# A minibinder against 2-hydroxychromene-2-carboxylate isomerase

The starting design was an 88-residue helical minibinder set against 2-hydroxychromene-2-carboxylate isomerase from *Sphingobium xenophagum*. All structures and outcomes described here were predicted by a model, and none was measured.

Target sequence: MTKTIDFYFDFISPFSYLAQVKLPDLARRTGCVIEYRPIDIPEAKIAAGNYGPSNREVVPKIKVMMADLERWAAKYEVPLTFPASFACSDWNCAALYARGQDQAEAFVTAAYHRIWGIGIDPRDQNELRGCAEDVGLDADALCEFVRSPAGQGEYRKARTQAYQRGVFGAPMMFVDDQIFWGNDRLDFLESYLLD

Starting design: GDKDKIKELKAKLEKVYNERDPGDDEAAAEKQFAIVHQFWKDNPGSPRLQQLAKNLMMAFHLYPESGTKDYKGLHKELIALIEYALSN

Co-folded model of the target and the binder:
Amino acid sequence: MTKTIDFYFDFISPFSYLAQVKLPDLARRTGCVIEYRPIDIPEAKIAAGNYGPSNREVVPKIKVMMADLERWAAKYEVPLTFPASFACSDWNCAALYARGQDQAEAFVTAAYHRIWGIGIDPRDQNELRGCAEDVGLDADALCEFVRSPAGQGEYRKARTQAYQRGVFGAPMMFVDDQIFWGNDRLDFLESYLLD
Amino acid sequence: GDKDKIKELKAKLEKVYNERDPGDDEAAAEKQFAIVHQFWKDNPGSPRLQQLAKNLMMAFHLYPESGTKDYKGLHKELIALIEYALSN
Repeated sequence: MTKTIDFYFDFISPFSYLAQVKLPDLARRTGCVIEYRPIDIPEAKIAAGNYGPSNREVVPKIKVMMADLERWAAKYEVPLTFPASFACSDWNCAALYARGQDQAEAFVTAAYHRIWGIGIDPRDQNELRGCAEDVGLDADALCEFVRSPAGQGEYRKARTQAYQRGVFGAPMMFVDDQIFWGNDRLDFLESYLLD
Repeated sequence: GDKDKIKELKAKLEKVYNERDPGDDEAAAEKQFAIVHQFWKDNPGSPRLQQLAKNLMMAFHLYPESGTKDYKGLHKELIALIEYALSN
């Protein structure tokens, strides 16, 4: 039976961007399919019982995290450019539209490239529409889905189901009863799948 | 020089923090991020200013926006990063 990797992601996450750089090829090499599952990282943290303020209390830790992000981007040979905003909710919802059209991988790849590769402003609706067009989706239909109560309902359902399953952040990859958290766990994910 | 630009950045971030209304922490954080993002774009030729801006933007990325906020903690981290850069 073909295994499914449930990939929990949020477009605000540069580490999820890095995971997406590698996951499609990893899935092909291991004979797996990827199911793209958008979440909301701040919401996931609260749902997992993290009620306290999430803050960075130590300057050296922030600097190490930034350095690690740059090291991974260099290792993966991809650009890393901060977007002008972290308001990515519409793009997460749009990924569900793309999934319904069997274009999730193409859309998520193109969206991450725009947001974290080029560093566009995710609030710019022309960027979202352009992303849809680049992968052959109807931009009007995608944007209408995102604005609609039905589209927002699907995104809310997807988030709720993720949190009930124990998702607390991104990237998270679930396969069988195994959970892998972070782009730096992809080697363990691959080893598990090849075993 | 670079230290003068860092001091100007600090002043802009402190102004946003000090002038915010109660309950407007998310809007203040967004304004501060926009200032830092523009600072990053305006200084492409300075590795020092580029690294400071990236570290500041990473702090914003880690700041949660849903119901439990520690904007005071975020601002403290931003100022600490800036003070470290000014000391070196």

The binder's helix 2 lay along the target loop from Thr81 to Phe86. Helix 3 crossed the target helix carrying Ile62, Met65, Met66 and Glu70, and reached Ile12 and Pro14. The binder's next loop and helix 4 met the target between Tyr51 and Lys63.

## Helix 3 and the target helix

The first variant, M58F, replaced a binder methionine that rested on target Ile62 and Met66. Predicted binding was slightly stronger, and this became the working design. Phe58 kept both contacts and added target Phe15, Met65, Leu69 and Phe82, suggesting that the ring filled this hydrophobic patch more completely.

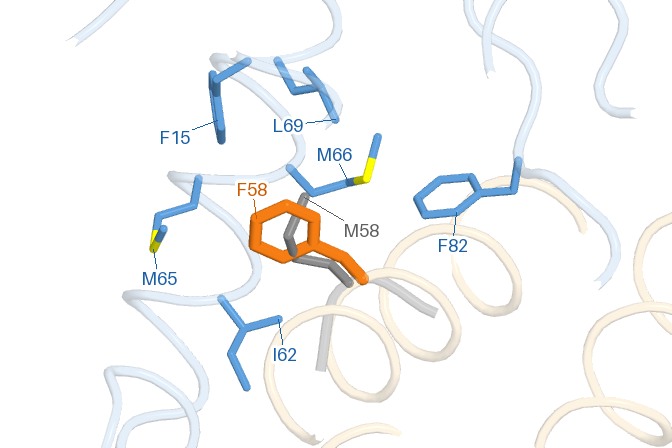
M58F is shown with target Phe15, Ile62, Met65, Met66, Leu69 and Phe82, with the old side chain gray, the new one orange and target residues blue. These views use one predicted model apiece and draw its polar contacts as dashes; a bond that most other predictions lack is treated as absent in the text.

K54M/F60V changed binder Lys54, which touched target Met66 and formed a salt bridge with Glu70, and binder Phe60, which grazed target Phe86. The pair was predicted to be tolerated, without gain, and was not kept. Met54 lay against both of the lysine's partners, while Val60 made no lasting contact. A new hydrogen bond from binder Gln51 to Glu70 may have offset the lost salt bridge.

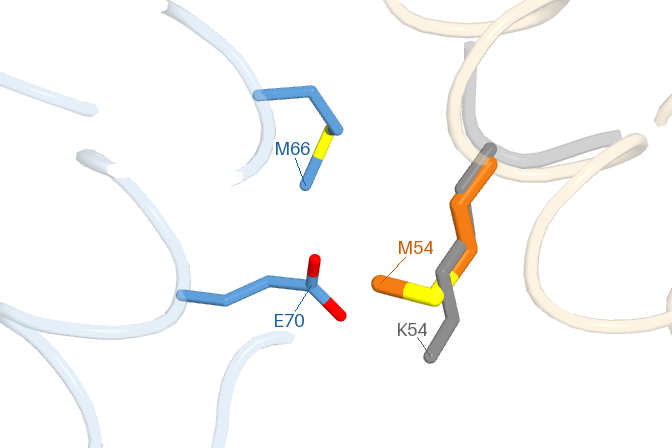
K54M is shown beside target Met66 and Glu70.

L62Y enlarged a binder leucine that sat against target Met65. The calculation disfavored it, so leucine stayed. Tyr62 reached target Glu57 and Ile62 as well, but binder Phe58 lost target Phe82, and binder His61 lost its hydrogen bond to the target backbone. The bulkier ring probably unsettled its neighbors.

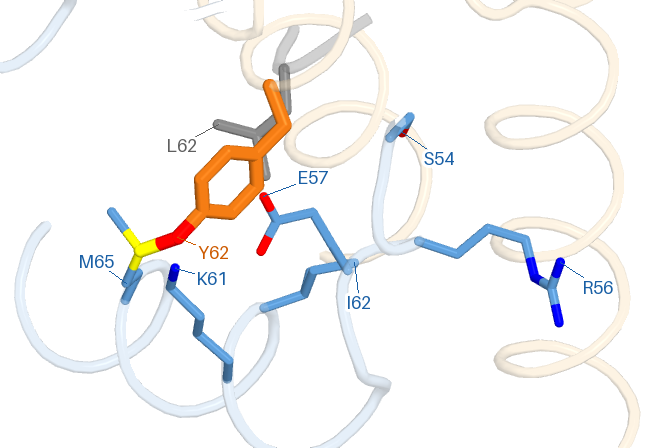
L62Y is shown near target Glu57, Ile62 and Met65.

## The surface around target Phe86

F33Y added a hydroxyl to a helix 2 ring that lay on target Ala84 and Phe86. The substitution was expected to enhance affinity and joined the working design. Tyr33 preserved that packing and hydrogen-bonded to the backbone of target Pro83, which likely anchored the ring to the loop.

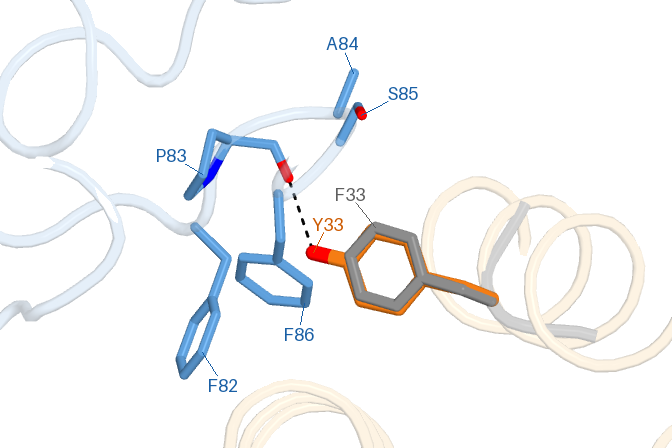
F33Y is shown along the target loop from Phe82 to Phe86.

H61W replaced a binder histidine that hydrogen-bonded to the backbone of target Ile12 and touched Pro14, Phe86 and Trp116. Predicted binding hardly changed, and the working design stood. Trp61 retained these interactions and added target Ser13 and Phe15, but binder Pro64 and Glu65 lost their packing against target Phe86 and Ile12, perhaps cancelling any benefit.

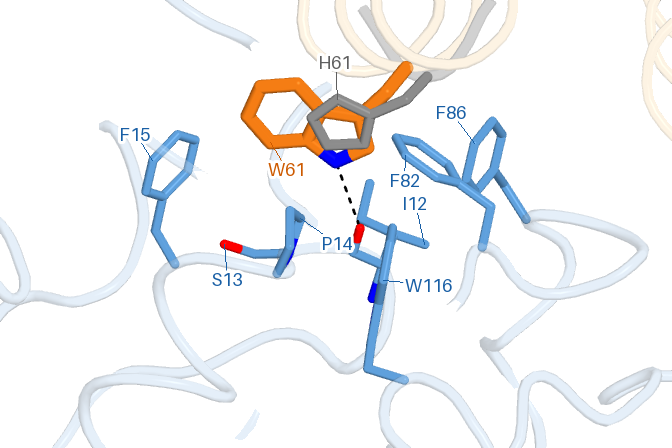
H61W is shown among target Ile12, Ser13, Pro14, Phe15, Phe86 and Trp116.

H61F/E65A changed the same histidine together with binder Glu65, which touched target Ile12 and Ile41 and bonded through its backbone to Lys45. This variant was more likely to bind, by the model, and both substitutions were carried forward. Phe61 gave up the hydrogen bond and covered target Ile12 through Phe15, plus Phe86, while Ala65 had no stable contact. Better nonpolar packing or removal of a charge beside the isoleucines could have helped, but the effects were not separated.

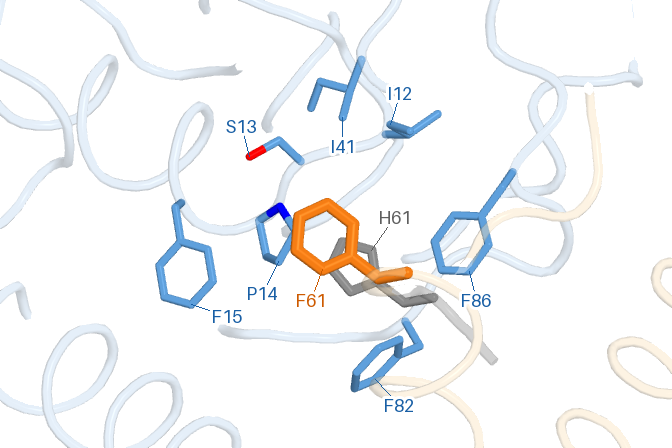
H61F is shown with target Ile12, Ser13, Pro14, Phe15 and Phe86.

Y33L/K54A removed the binder tyrosine that bonded to target Pro83 and covered Ala84 through Phe86, along with the lysine that met target Met66, Phe82 and Glu70. Predicted binding was far weaker, and the variant was dropped. Leu33 touched only Phe86, Ala54 touched only Met66, and binder His37 and Trp40 also lost loop contacts. Since the salt bridge had been dispensable in K54M/F60V, losing the tyrosine was a plausible cause, though alanine's small size may also have mattered.

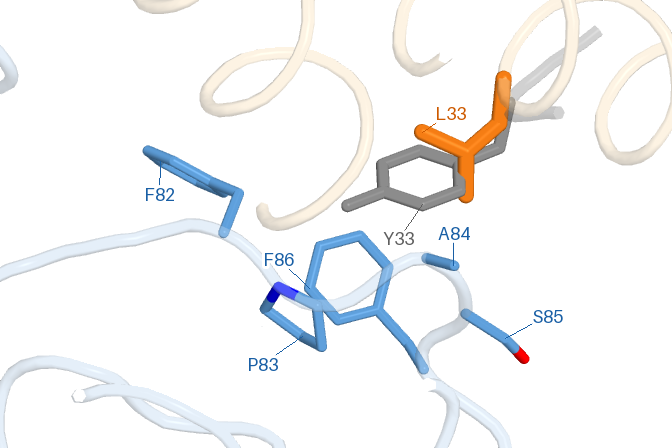
Y33L is shown beside target Pro83, Ala84, Ser85 and Phe86.

## The flanking helices 2 and 4

H37N/L81I altered binder His37, which hydrogen-bonded to the backbone of target Phe82 and Pro83 and touched Ala84, and binder Leu81, which leaned on target Val59 and Ile62. The combination was predicted to be damaging and was set aside. Asn37 only skimmed the loop, and Ile81 kept Val59 but lost Ile62. Either change could have been responsible; isoleucine branches closer to the backbone than leucine and may have fitted less well.

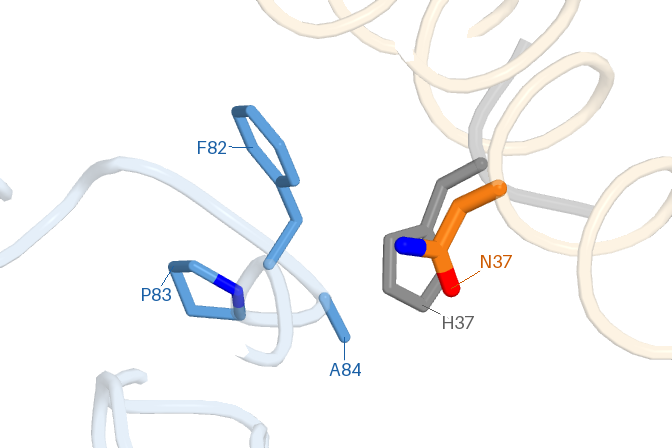
H37N is shown with target Phe82, Pro83 and Ala84.

P64A/Y84D replaced binder Pro64, in marginal contact with target Pro42, and binder Tyr84, which lay over target Val59 and Lys63. The calculation strongly favored the pair, and both entered the working design. Asp84 stayed against Val59 and formed a salt bridge with Lys63, Ala64 met target Phe86, and binder Ala65 and Thr68 gained hydrogen bonds to target Lys45 and Tyr51. Charge pairing and relief of a proline's constraint on helix 3 were both plausible contributors, though neither was tested alone.

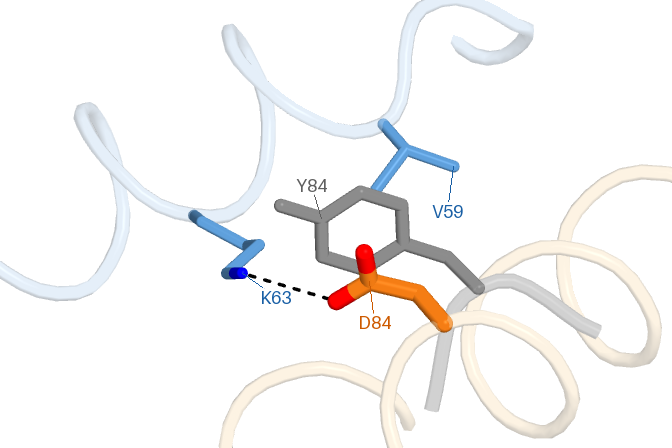
Y84D is shown next to target Val59 and Lys63.

## Contacts along the target's loops

A65S added a hydroxyl to a binder residue whose backbone bonded to target Lys45. No real change in affinity was expected, and alanine was retained. Ser65 made the same backbone bond, so its side chain apparently offered little.

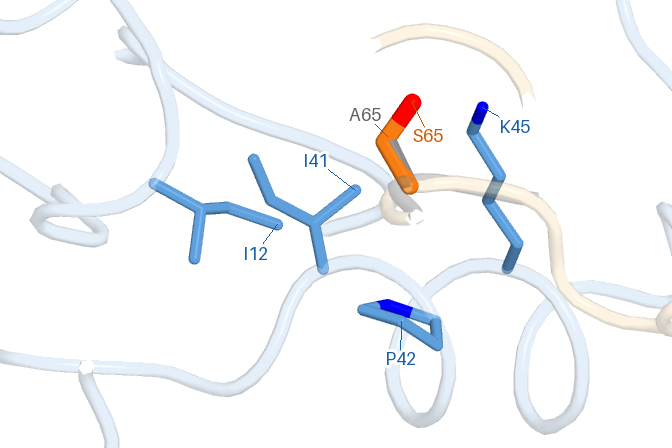
A65S is shown near target Ile12, Ile41, Pro42 and Lys45.

H37F/F61M exchanged the binder histidine bonded to target Phe82 and Pro83, and the ring covering target Ile12 through Phe15 and Phe86. The calculation was indifferent to the pair, which was not adopted. Phe37 rested on Pro83 and Ala84 without hydrogen bonds, and Met61 touched target Pro14, Phe86 and Trp116. Both sites seemed to accept alternative nonpolar packing.

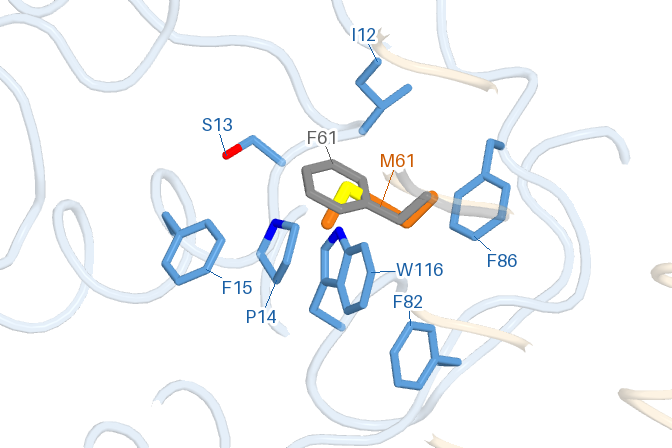
F61M is shown among target Ile12, Pro14, Phe15, Phe86 and Trp116.

H37D changed that loop-bonded histidine alone. The variant was about as likely to bind, by the model, and His37 remained. Asp37 merely brushed target Ala84, implying that the histidine's hydrogen bonds were dispensable. This made L81I the likelier source of the earlier H37N/L81I loss, although the working design had changed in between.

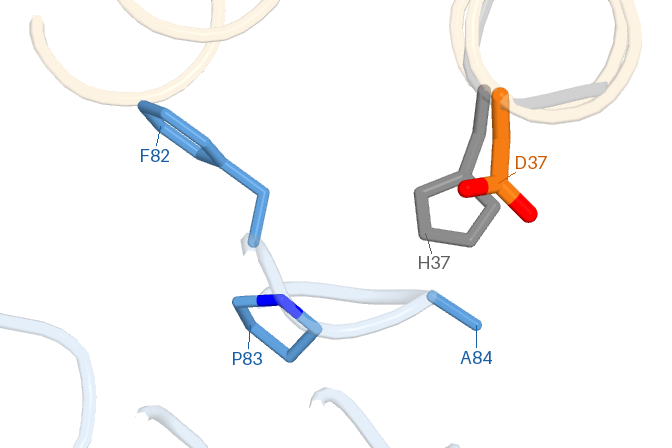
H37D is shown beside target Phe82, Pro83 and Ala84.

E77Y replaced a helix 4 glutamate that bonded to the backbone of target Arg56 and Glu57 and touched Ile62. Predicted binding held level, leaving the working design unchanged. Tyr77 lay against Arg56 and Glu57 and kept a hydrogen bond to the latter, perhaps an even trade of polar contact for packing.

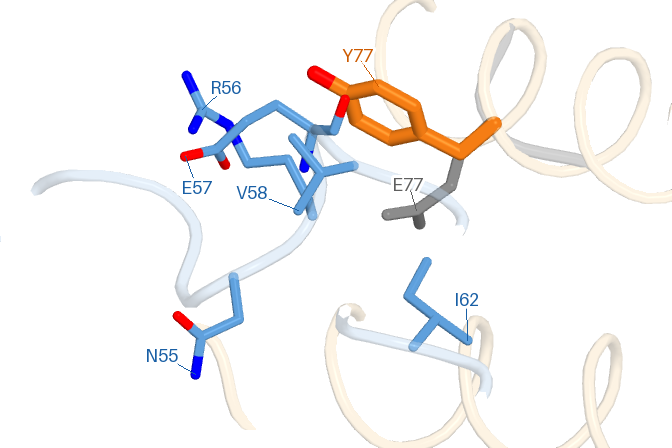
E77Y is shown with target Arg56, Glu57 and Ile62.

W40T/F61N removed binder rings that rested on target Thr81 and on the Ile12 to Phe15 stretch and Phe86, respectively. The substitutions were predicted to be tolerated but brought no advantage and were not kept. Thr40 had no persistent partner, while Asn61 touched Phe86 and hydrogen-bonded to the Ile12 backbone, as histidine had. That bond may have compensated for the lost packing.

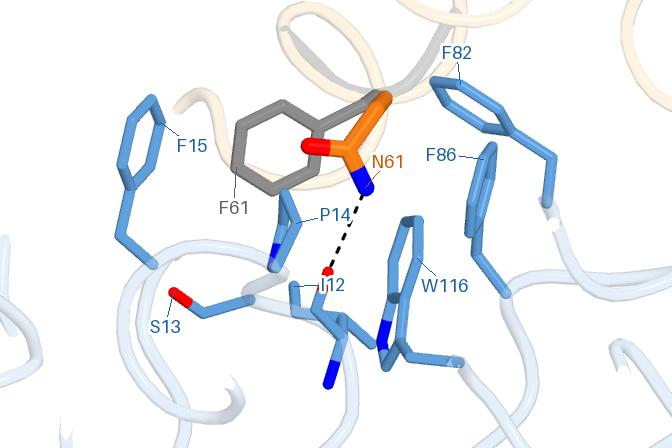
F61N is shown near target Ile12, Ser13, Pro14, Phe15 and Phe86.

## The whole interface

The best design of the series carried F33Y/M58F/H61F/P64A/E65A/Y84D. Its predicted binding was far stronger than that of the start, and its interface was modelled with confidence.

Final design: GDKDKIKELKAKLEKVYNERDPGDDEAAAEKQYAIVHQFWKDNPGSPRLQQLAKNLMFAFFLYAASGTKDYKGLHKELIALIEDALSN

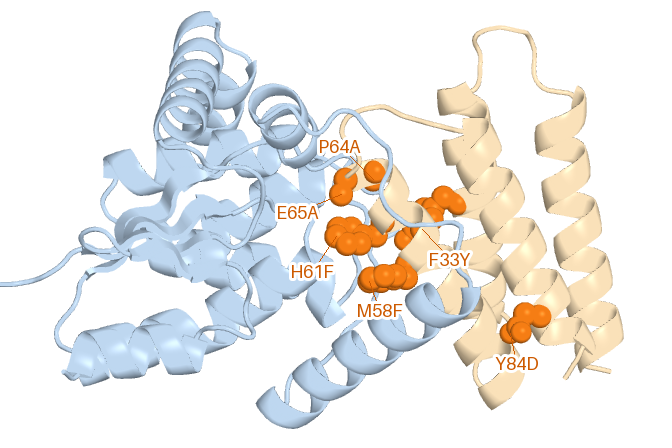
The final complex is shown with the target pale blue, the binder pale orange and the side chains that differ from the start as orange spheres.

The predictions favored a tyrosine at binder position 33, covering target Ala84 to Phe86 while bonding to the Pro83 backbone. More modestly, they favored phenylalanine at 58, in the hydrophobic patch around target Met66 and Phe82. Aspartate at 84, opposite target Lys63, was strongly favored together with alanine at 64. Phenylalanine at 61 was favored together with alanine at 65, although position 61 also accepted methionine or asparagine in paired variants.

Binder positions 37, 40, 60 and 77 appeared permissive, and 54 accepted a long side chain with or without a charge. The predictions argued against tyrosine in place of Leu62, against shrinking positions 33 and 54 together and, less certainly, against isoleucine in place of Leu81.